User: The target is a lipoprotein from Hyphomicrobiales: MKLLGAGALIGLAFPVGMASAQTFSVCHGYECHYRTKVTLTARDQQRIRNLLQNGSRSADGERKALRTAIAIFEQRGTAAIGVRDKPRMQFGKARIKGQMDCIDESTNTDNFLRYLQSRGWLKHHTVARRTSRGAFFDGRYPHWTAVVEDKQGQKWAVDSWYEAGGGPPDIMPLQQWKQRGYMGER

The starting binder is: QITVESLENFLGFMIHHEASLSFLVKQTKEANETKEYKKYKSQKKTLKKMIKPQKVLLKEYIKQEEKQ

Backbone model:
């Protein structure tokens, strides 16, 4: 959305409280048991916008920029919660503040990706429906990922579960992602 | 081997599966995928019934471990 040019006159027109801060309800404690308000400042958002602009020459470049953008978002989540998520889910320790399962991670990532899309900062991908793999009886832990779709119709998993909070997500073709996950495989 | 830890892990696995079914139920309902919605809803109900006795069993094992 372009602002009308009249709004730029005074140079100090933007009171601090009217900056375009963006707030998210970040899930943690497994299965979104806890929700913590996490704010991206105007500076955070400009940094993320610049990363995506710098990666926007190709779909591959945009996916690489998304890895970094998501890591920034997760770092702000860690700071707001005050506890760093450990790599890989610790089964049996659900409801620990700051620890996240794949439902937490995919929910948070999906919300962030939809924010990027709503700002028009995704040039090569749209956000698609979150997807699961595995079932109770097929030898795989049920696992969830956020999904983006490129202009050729290829879907990509955006899976933040395996890295500690603030680490970059795995991004891979969704069909490849769906074939994985046996016995601790990423 | 049946231990407090192994029961906690299995219960956690079951609870995670039930939560995954909850998301599938919501997702399929919103998409008007009625057949899949009913399937996941039924599976969720069955799994919730299985979780209850597992919670009881875990509590029993914790009590036994505390006596030692």
């Amino acid at each position: 959305m372009k602002l009308l040019g009249a709004g730029a006159l005074i140079g100090l027109a933007f009171p601090v409280g009217m900056a375009s801060a963006q707030t998210f309800s970040v899930c943690h404690g497994y299965e979104c048991h806890y929700r913590t308000k996490v704010t991206l400042t105007a500076r955070d958002q400009q940094r993320i916008r610049n990363l995506l602009q710098n990666g926007s020459r190709s779909a591959d470049g945009e996916r690489k920029a998304l890895r970094t953008a998501i890591a920034i978002f997760e770092q702000r989540g860690t700071a707001a919660i005050g506890v760093r998520d450990k790599p890989r889910m610790q089964f049996g320790k659900a409801r620990i503040k700051g620890q996240m399962d794949c439902i937490d991670e995919s929910t948070n990532t999906d919300n962030f990706l939809r924010y990027l899309q709503s700002r028009g900062w995704l040039k090569h991908h749209t956000v698609a429906r979150r997807t699961s793999r595995g079932a109770f009886f097929d030898g795989r832990y049920p696992h969830w990922t956020a999904v983006v779709e490129d202009k050729q119709g290829q879907k990509w998993a955006v899976d933040s579960w395996y890295e500690a909070g603030g680490g970059p997500p795995d991004i891979m073709p969704l069909q490849q992602w769906k074939q994985r996950g046996y016995m601790g495989e990423r | 081997q049946i231990t407090v830890e192994s029961l906690e892990n299995f219960l956690g696995f079951m609870i995670h599966h039930e939560a995954s079914l909850s998301f599938l139920v919501k997702q399929t309902k919103e998409a008007n995928e009625t057949k899949e919605y009913k399937k996941y809803k039924s599976q969720k109900k069955t799994l919730k019934k299985m979780i209850k006795p597992q919670k009881v069993l875990l509590k029993e094992y914790i009590k036994q471990e505390e006596k030692q």

Reply: Every effect on binding described here, like every structure, comes from computation rather than experiment.

User: Binder Gln27 hydrogen-bonds to target Arg129 and the Arg130 backbone, and rests on Trp144. Does p.Gln27Pro reduce the binder's hold?

Reply: Yes, the predicted hold is reduced, and no reliable pose emerges. Proline cannot make those bonds and probably disturbs the first helix.

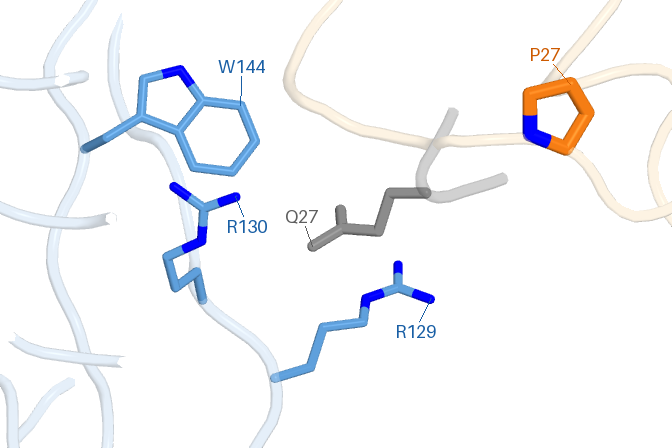
The p.Gln27Pro candidate is overlaid on the parent's pose, old side chain gray and new orange, with target Arg129, Arg130 and Trp144 blue. The close-ups each come from a single predicted structure, whose polar contacts are dashed; the text follows the consensus of the predictions, so the two can differ.

User: Binder His17 touches target Phe136 and Pro142, Leu24 touches target Trp144, and Ala31 grazes target Arg129. Say whether p.His17Val, p.Leu24Ala and p.Ala31Trp together raise binding.

Reply: They don't; they lower predicted binding. The candidate cannot be placed confidently, so the cause is unclear.

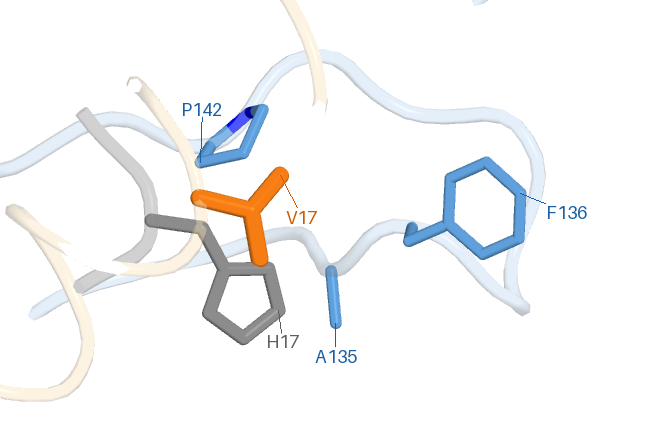
The change p.His17Val appears beside target Ala135, Phe136 and Pro142.

User: With p.His17Ser alone, at that same Phe136 and Pro142 contact, is binding stronger or weaker?

Reply: Stronger, as predicted by the model, so this becomes the parent. Ser17 keeps both contacts, while binder Phe13, Met14 and Gln43 gain target Arg140, Phe136 and Phe137 respectively. The smaller residue may let the helices settle closer, although binder Gln27 loses its Arg129 bond.

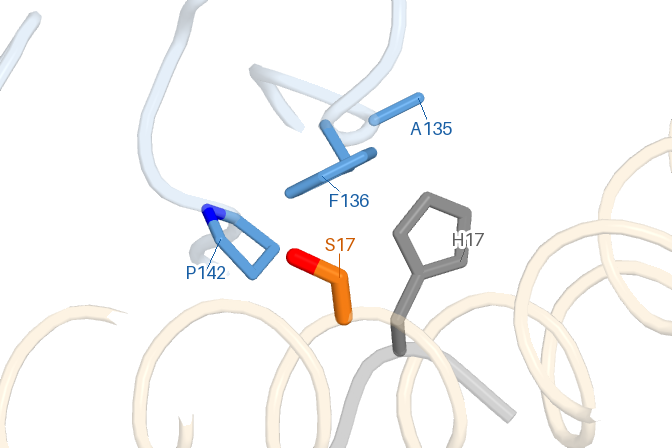
Target Ala135, Phe136 and Pro142 surround p.His17Ser.

User: Binder Glu8 and Gly12 graze target Phe91, and Gln43, in the second helix, touches target Phe137. Assess whether p.Glu8Met, p.Gly12Gln and p.Gln43Met gain or lose affinity.

Reply: A gain is predicted, and all three carry forward. Met8 packs against target Met89 and Phe91, Gln12 against Phe91, and Met43 against Phe137. The added packing may help, but no single change can be credited.

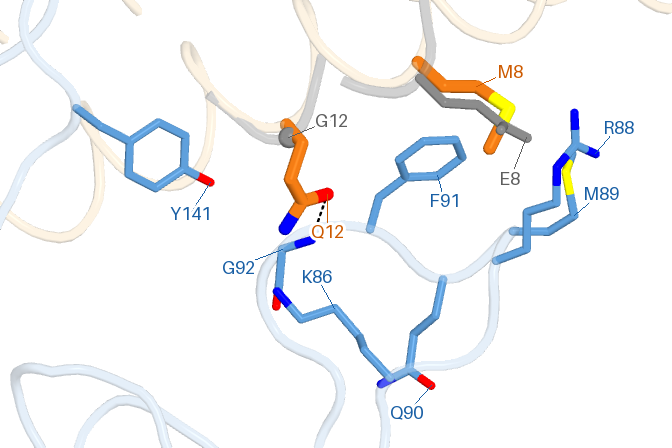
The changes p.Gly12Gln and p.Glu8Met appear near target Met89, Phe91 and Tyr141.

User: Binder Gln12 touches target Phe91, Ser17 meets target Ala135, Phe136 and Pro142, and Leu58 has no stable contact. Do p.Gln12Ser, p.Ser17Met and p.Leu58Lys reduce the hold?

Reply: Yes, the predicted hold drops sharply. There is no trustworthy pose, though methionine may crowd the spot where serine hydrogen-bonds to the Phe136 backbone.

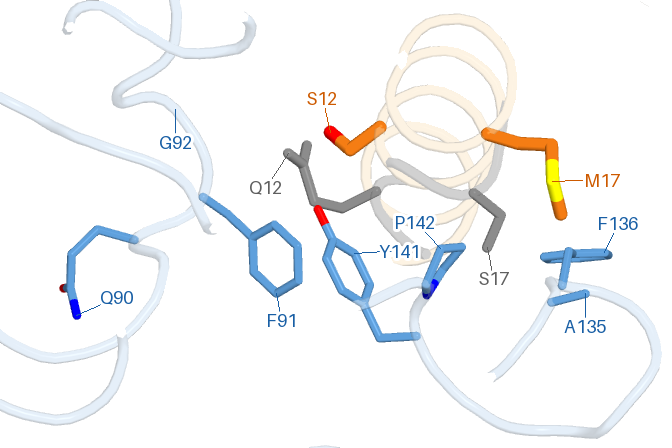
The changes p.Ser17Met and p.Gln12Ser appear with target Phe91, Phe136 and Pro142.

User: Binder Met8 touches target Met89 and Phe91, Phe23 touches target Glu31, Ile103 and Trp144, and Met43 touches target Phe137. Say whether p.Met8Glu, p.Phe23Leu and p.Met43Gln raise binding.

Reply: They do, by a large predicted margin, making this the parent. Glu8 has no steady partner, Gln43 keeps Phe137, and Leu23 lies against target Ile103, Arg130 and Trp144. Binder Gln12 and His16 now hydrogen-bond to target Glu31, and His16 trades its bond to target Tyr141 for one to Asp101. The smaller leucine may make room for this network, though its effect is not isolated.

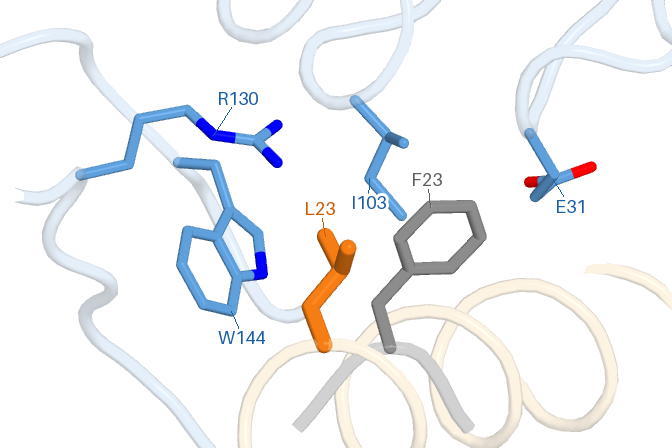
Target Glu31, Ile103, Arg130 and Trp144 surround p.Phe23Leu.

User: Binder Gln43 rests on target Phe137. With p.Gln43Met alone, is binding stronger or weaker?

Reply: Much weaker, in the prediction. Met43 still touches Phe137, but binder Gln12 and His16 lose their bonds to target Glu31, suggesting a shifted pose. The earlier gain involving methionine may therefore come from its companion changes.

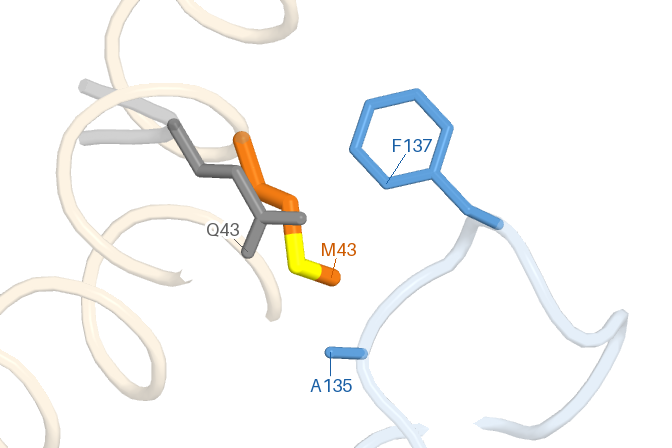
The change p.Gln43Met appears beside target Ala135 and Phe137.

User: Binder Gln12 bonds to target Glu31, and His16 to Glu31, Asp101 and the Pro142 backbone. Binder Phe13 covers target Phe136, Gly139, Arg140 and Tyr141. Assess whether p.Gln12Gly, p.Phe13Tyr and p.His16Phe gain or lose affinity.

Reply: A loss is expected. Gly12 only grazes target Phe91, Tyr13 bonds to the Arg140 backbone, and Phe16 packs widely, including against Asp101. That probably fails to replace the lost hydrogen bonds to the acids.

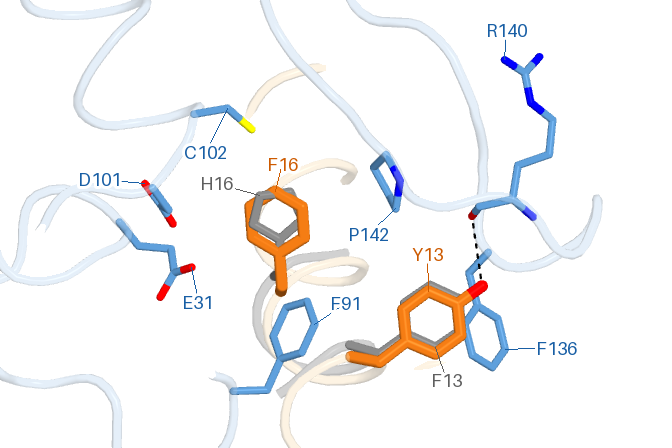
The changes p.His16Phe and p.Phe13Tyr appear with target Glu31, Asp101 and Arg140.

User: Binder Phe13 and His16 have those same partners, and Ser17 touches target Phe136 and Pro142. Do p.Phe13Trp, p.His16Phe and p.Ser17Asn reduce the hold?

Reply: Yes, the modelled hold is greatly reduced. Asn17 keeps its neighbours, but Trp13 retains only target Gly139 and Tyr141, and Phe16 cannot hydrogen-bond to the acids. Binder Thr46 and Met50 lose target Phe137, perhaps because the added bulk displaces the second helix.

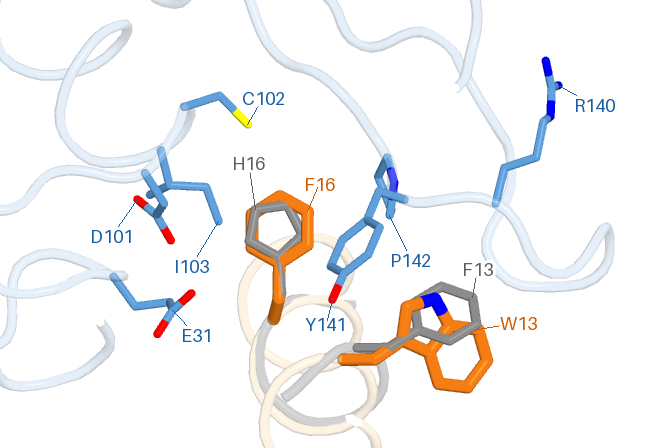
The changes p.His16Phe and p.Phe13Trp appear near target Glu31, Asp101 and Tyr141.

User: Binder Asn9 grazes target Phe91, Phe13 covers target Phe136 and the loop from Gly139 to Tyr141, and Ala19 touches target Glu31. Say whether p.Asn9Leu, p.Phe13Ile and p.Ala19Leu raise binding.

Reply: They don't; predicted binding falls steeply. Leu9 meets Phe91 and Leu19 meets Glu31, but Ile13 loses Gly139 and Arg140. Binder Gln12 and His16 also lose their respective bonds to target Glu31 and Asp101. Isoleucine may cover the loop less well than a ring.

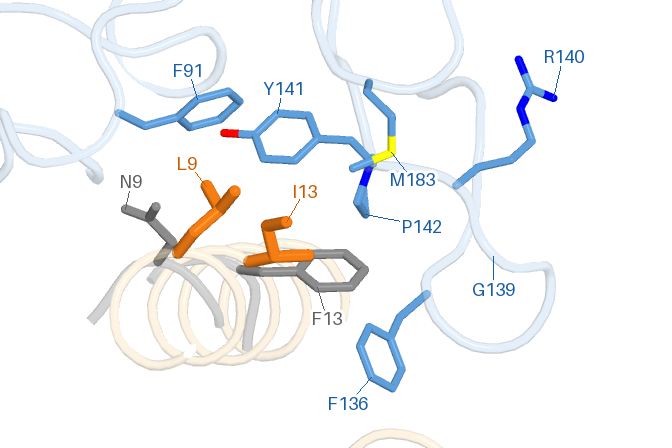
The changes p.Phe13Ile and p.Asn9Leu appear with target Phe91, Phe136 and Tyr141.

User: Binder Gln12 bonds to target Glu31, loop residue Glu33 forms a salt bridge with target Arg129, and Met50 touches target Phe136 and Phe137. With p.Gln12Phe, p.Glu33Phe and p.Met50Leu, is binding stronger or weaker?

Reply: Far weaker, as modelled. Phe12 finds target Tyr30, Ala94 and Tyr141, but Phe33 scarcely reaches Arg129 and Leu50 has no lasting contact. The lost polar pairs and packing probably outweigh the new aromatic contacts.

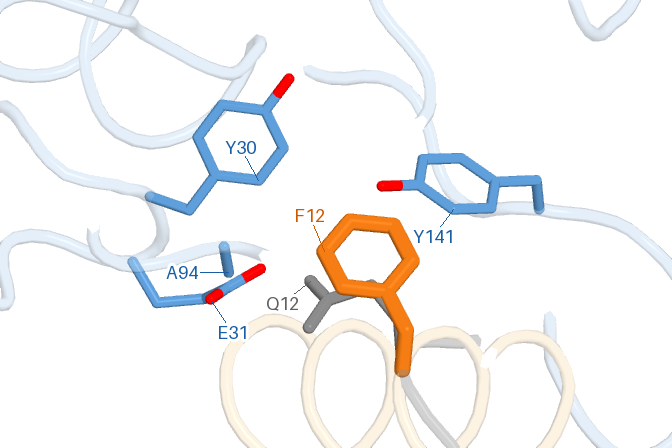
Target Tyr30, Glu31, Ala94 and Tyr141 surround p.Gln12Phe.

User: Binder Ile15 grazes target Glu31 and Arg95, His16 bonds to target Glu31 and Asp101, and Glu33 pairs with target Arg129. Assess whether p.Ile15Lys, p.His16Arg and p.Glu33Val gain or lose affinity.

Reply: A loss is predicted. Lys15 only brushes Glu31, Arg16 forms a salt bridge with it but loses Asp101, and Val33 has no steady partner. The new charge pair apparently cannot make up for the lost interactions.

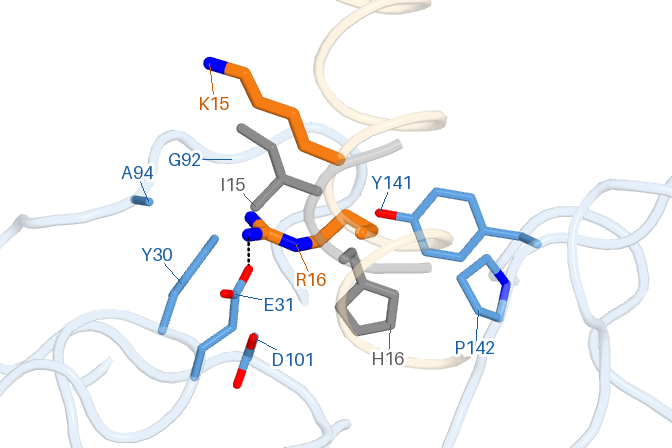
The changes p.His16Arg and p.Ile15Lys appear near target Tyr30, Glu31 and Asp101.

User: Does p.Ile15Glu alone, at that light contact with target Glu31 and Arg95, reduce the hold?

Reply: No, the predicted hold is essentially unaffected, and the parent stays. Glu15 forms a salt bridge with Arg95, possibly offset by binder Gln12 losing its Glu31 bond.

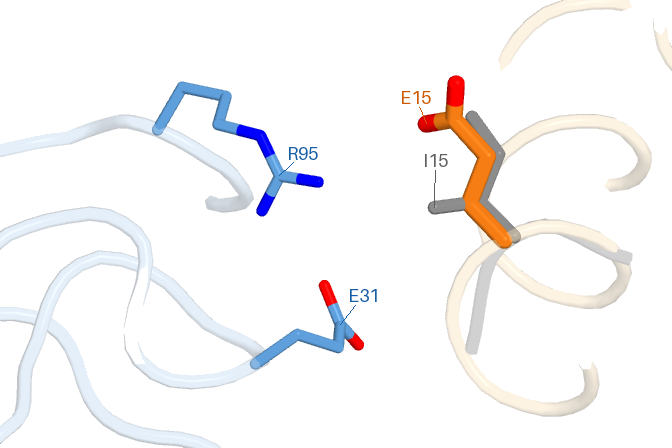
The change p.Ile15Glu appears beside target Glu31 and Arg95.

User: Binder Met14 touches target Phe136, His16 bonds to the target's acids, and Met50 touches target Phe136 and Phe137. Say whether p.Met14Trp, p.His16Lys and p.Met50Asp raise binding.

Reply: They don't; computed binding is much lower. Trp14 keeps Phe136, Lys16 pairs with target Asp101 but loses Glu31, and Asp50 makes no stable contact. A short, charged side chain probably suits the aromatic patch poorly.

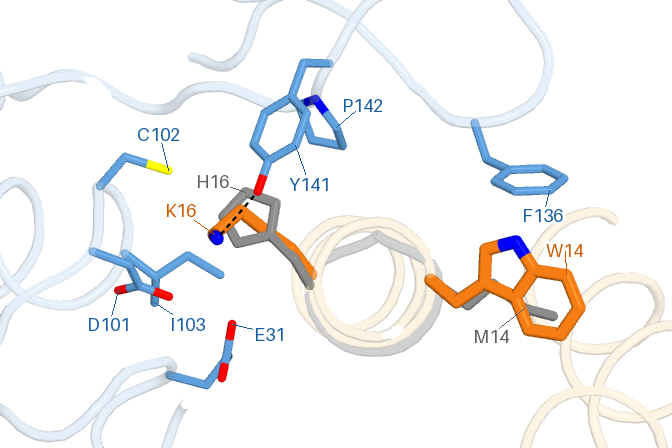
The changes p.His16Lys and p.Met14Trp appear with target Glu31, Asp101 and Phe136.

User: Binder Tyr40, in the second helix, has no steady target contact. With p.Tyr40Glu, is binding stronger or weaker?

Reply: Neither; it is predicted to be about equal, so the parent stays. Glu40 also lacks a partner, which likely explains the tolerance.

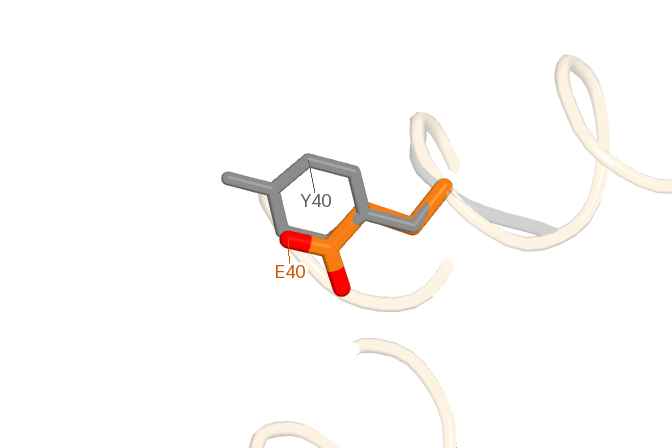
The change p.Tyr40Glu appears with no target residue near enough to draw.

User: Binder Leu24 touches target Trp144, Glu33 pairs with target Arg129, and Leu47 touches target Phe136. Assess whether p.Leu24Ala, p.Glu33Arg and p.Leu47Met gain or lose affinity.

Reply: A large loss is expected. Ala24 still touches Trp144, and Met47 reaches target Phe136 and Phe137, but Arg33 loses the salt bridge. Reversing the charge near Arg129 plausibly contributes.

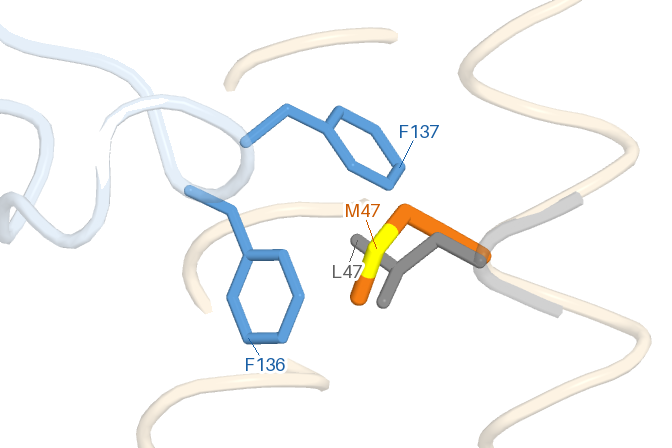
The change p.Leu47Met appears beside target Phe136 and Phe137.

User: Binder Phe13 covers target Phe136 and the Tyr141 loop, Ser17 touches target Phe136 and Pro142, and Ala19 touches target Glu31. Do p.Phe13Val, p.Ser17Lys and p.Ala19Leu reduce the hold?

Reply: Yes, the predicted hold is far poorer. Val13 keeps only Tyr141, Leu19 stays on Glu31, and Lys17 bonds to the target backbone at Ala135 and Phe136. Binder Phe10 and Met14 lose Phe136, so reduced packing is a likely cause.

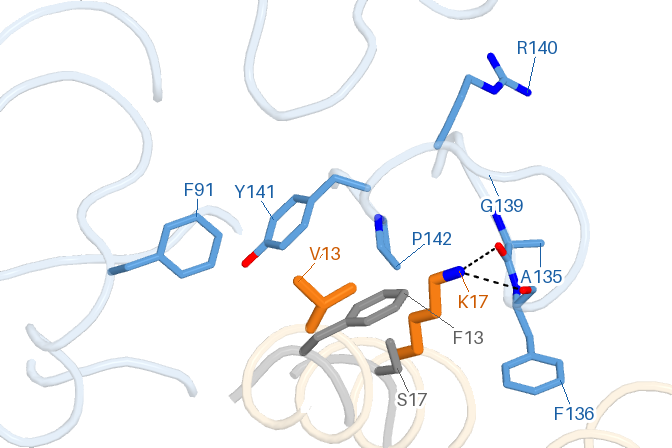
The changes p.Ser17Lys and p.Phe13Val appear with target Ala135, Phe136 and Tyr141.

User: Which candidate ranks best overall?

Reply: The current parent, which differs from the start by p.Gly12Gln, p.His17Ser and p.Phe23Leu and is predicted to bind far better. Its sequence is: QITVESLENFLQFMIHSEASLSLLVKQTKEANETKEYKKYKSQKKTLKKMIKPQKVLLKEYIKQEEKQ

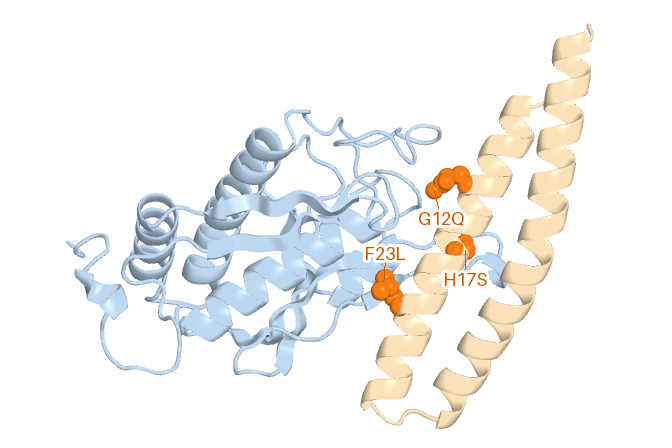
The whole complex shows the target pale blue and the binder pale orange, with side chains that differ from the start as orange spheres.

User: What does this target want from a binder?

Reply: The predictions favor a first helix with hydrogen-bonding Gln12 and His16 facing the target's Glu31 and Asp101 patch, Phe13 covering the Tyr141 loop, and a small Ser17 beside target Phe136 and Pro142. Binder Ser20, Leu23, Leu24 and Gln27 gather around target Trp144, and acidic Glu33 pairs with target Arg129. In the second helix, binder Gln43, Thr46, Leu47 and Met50 cover the target's Phe136 and Phe137 patch.

They disfavor proline at binder position 27 and, in the best design, methionine at 43. Bulky residues at 17 and replacements of Phe13, His16, Glu33 or Met50 also look best avoided, though that evidence comes mostly from combined changes.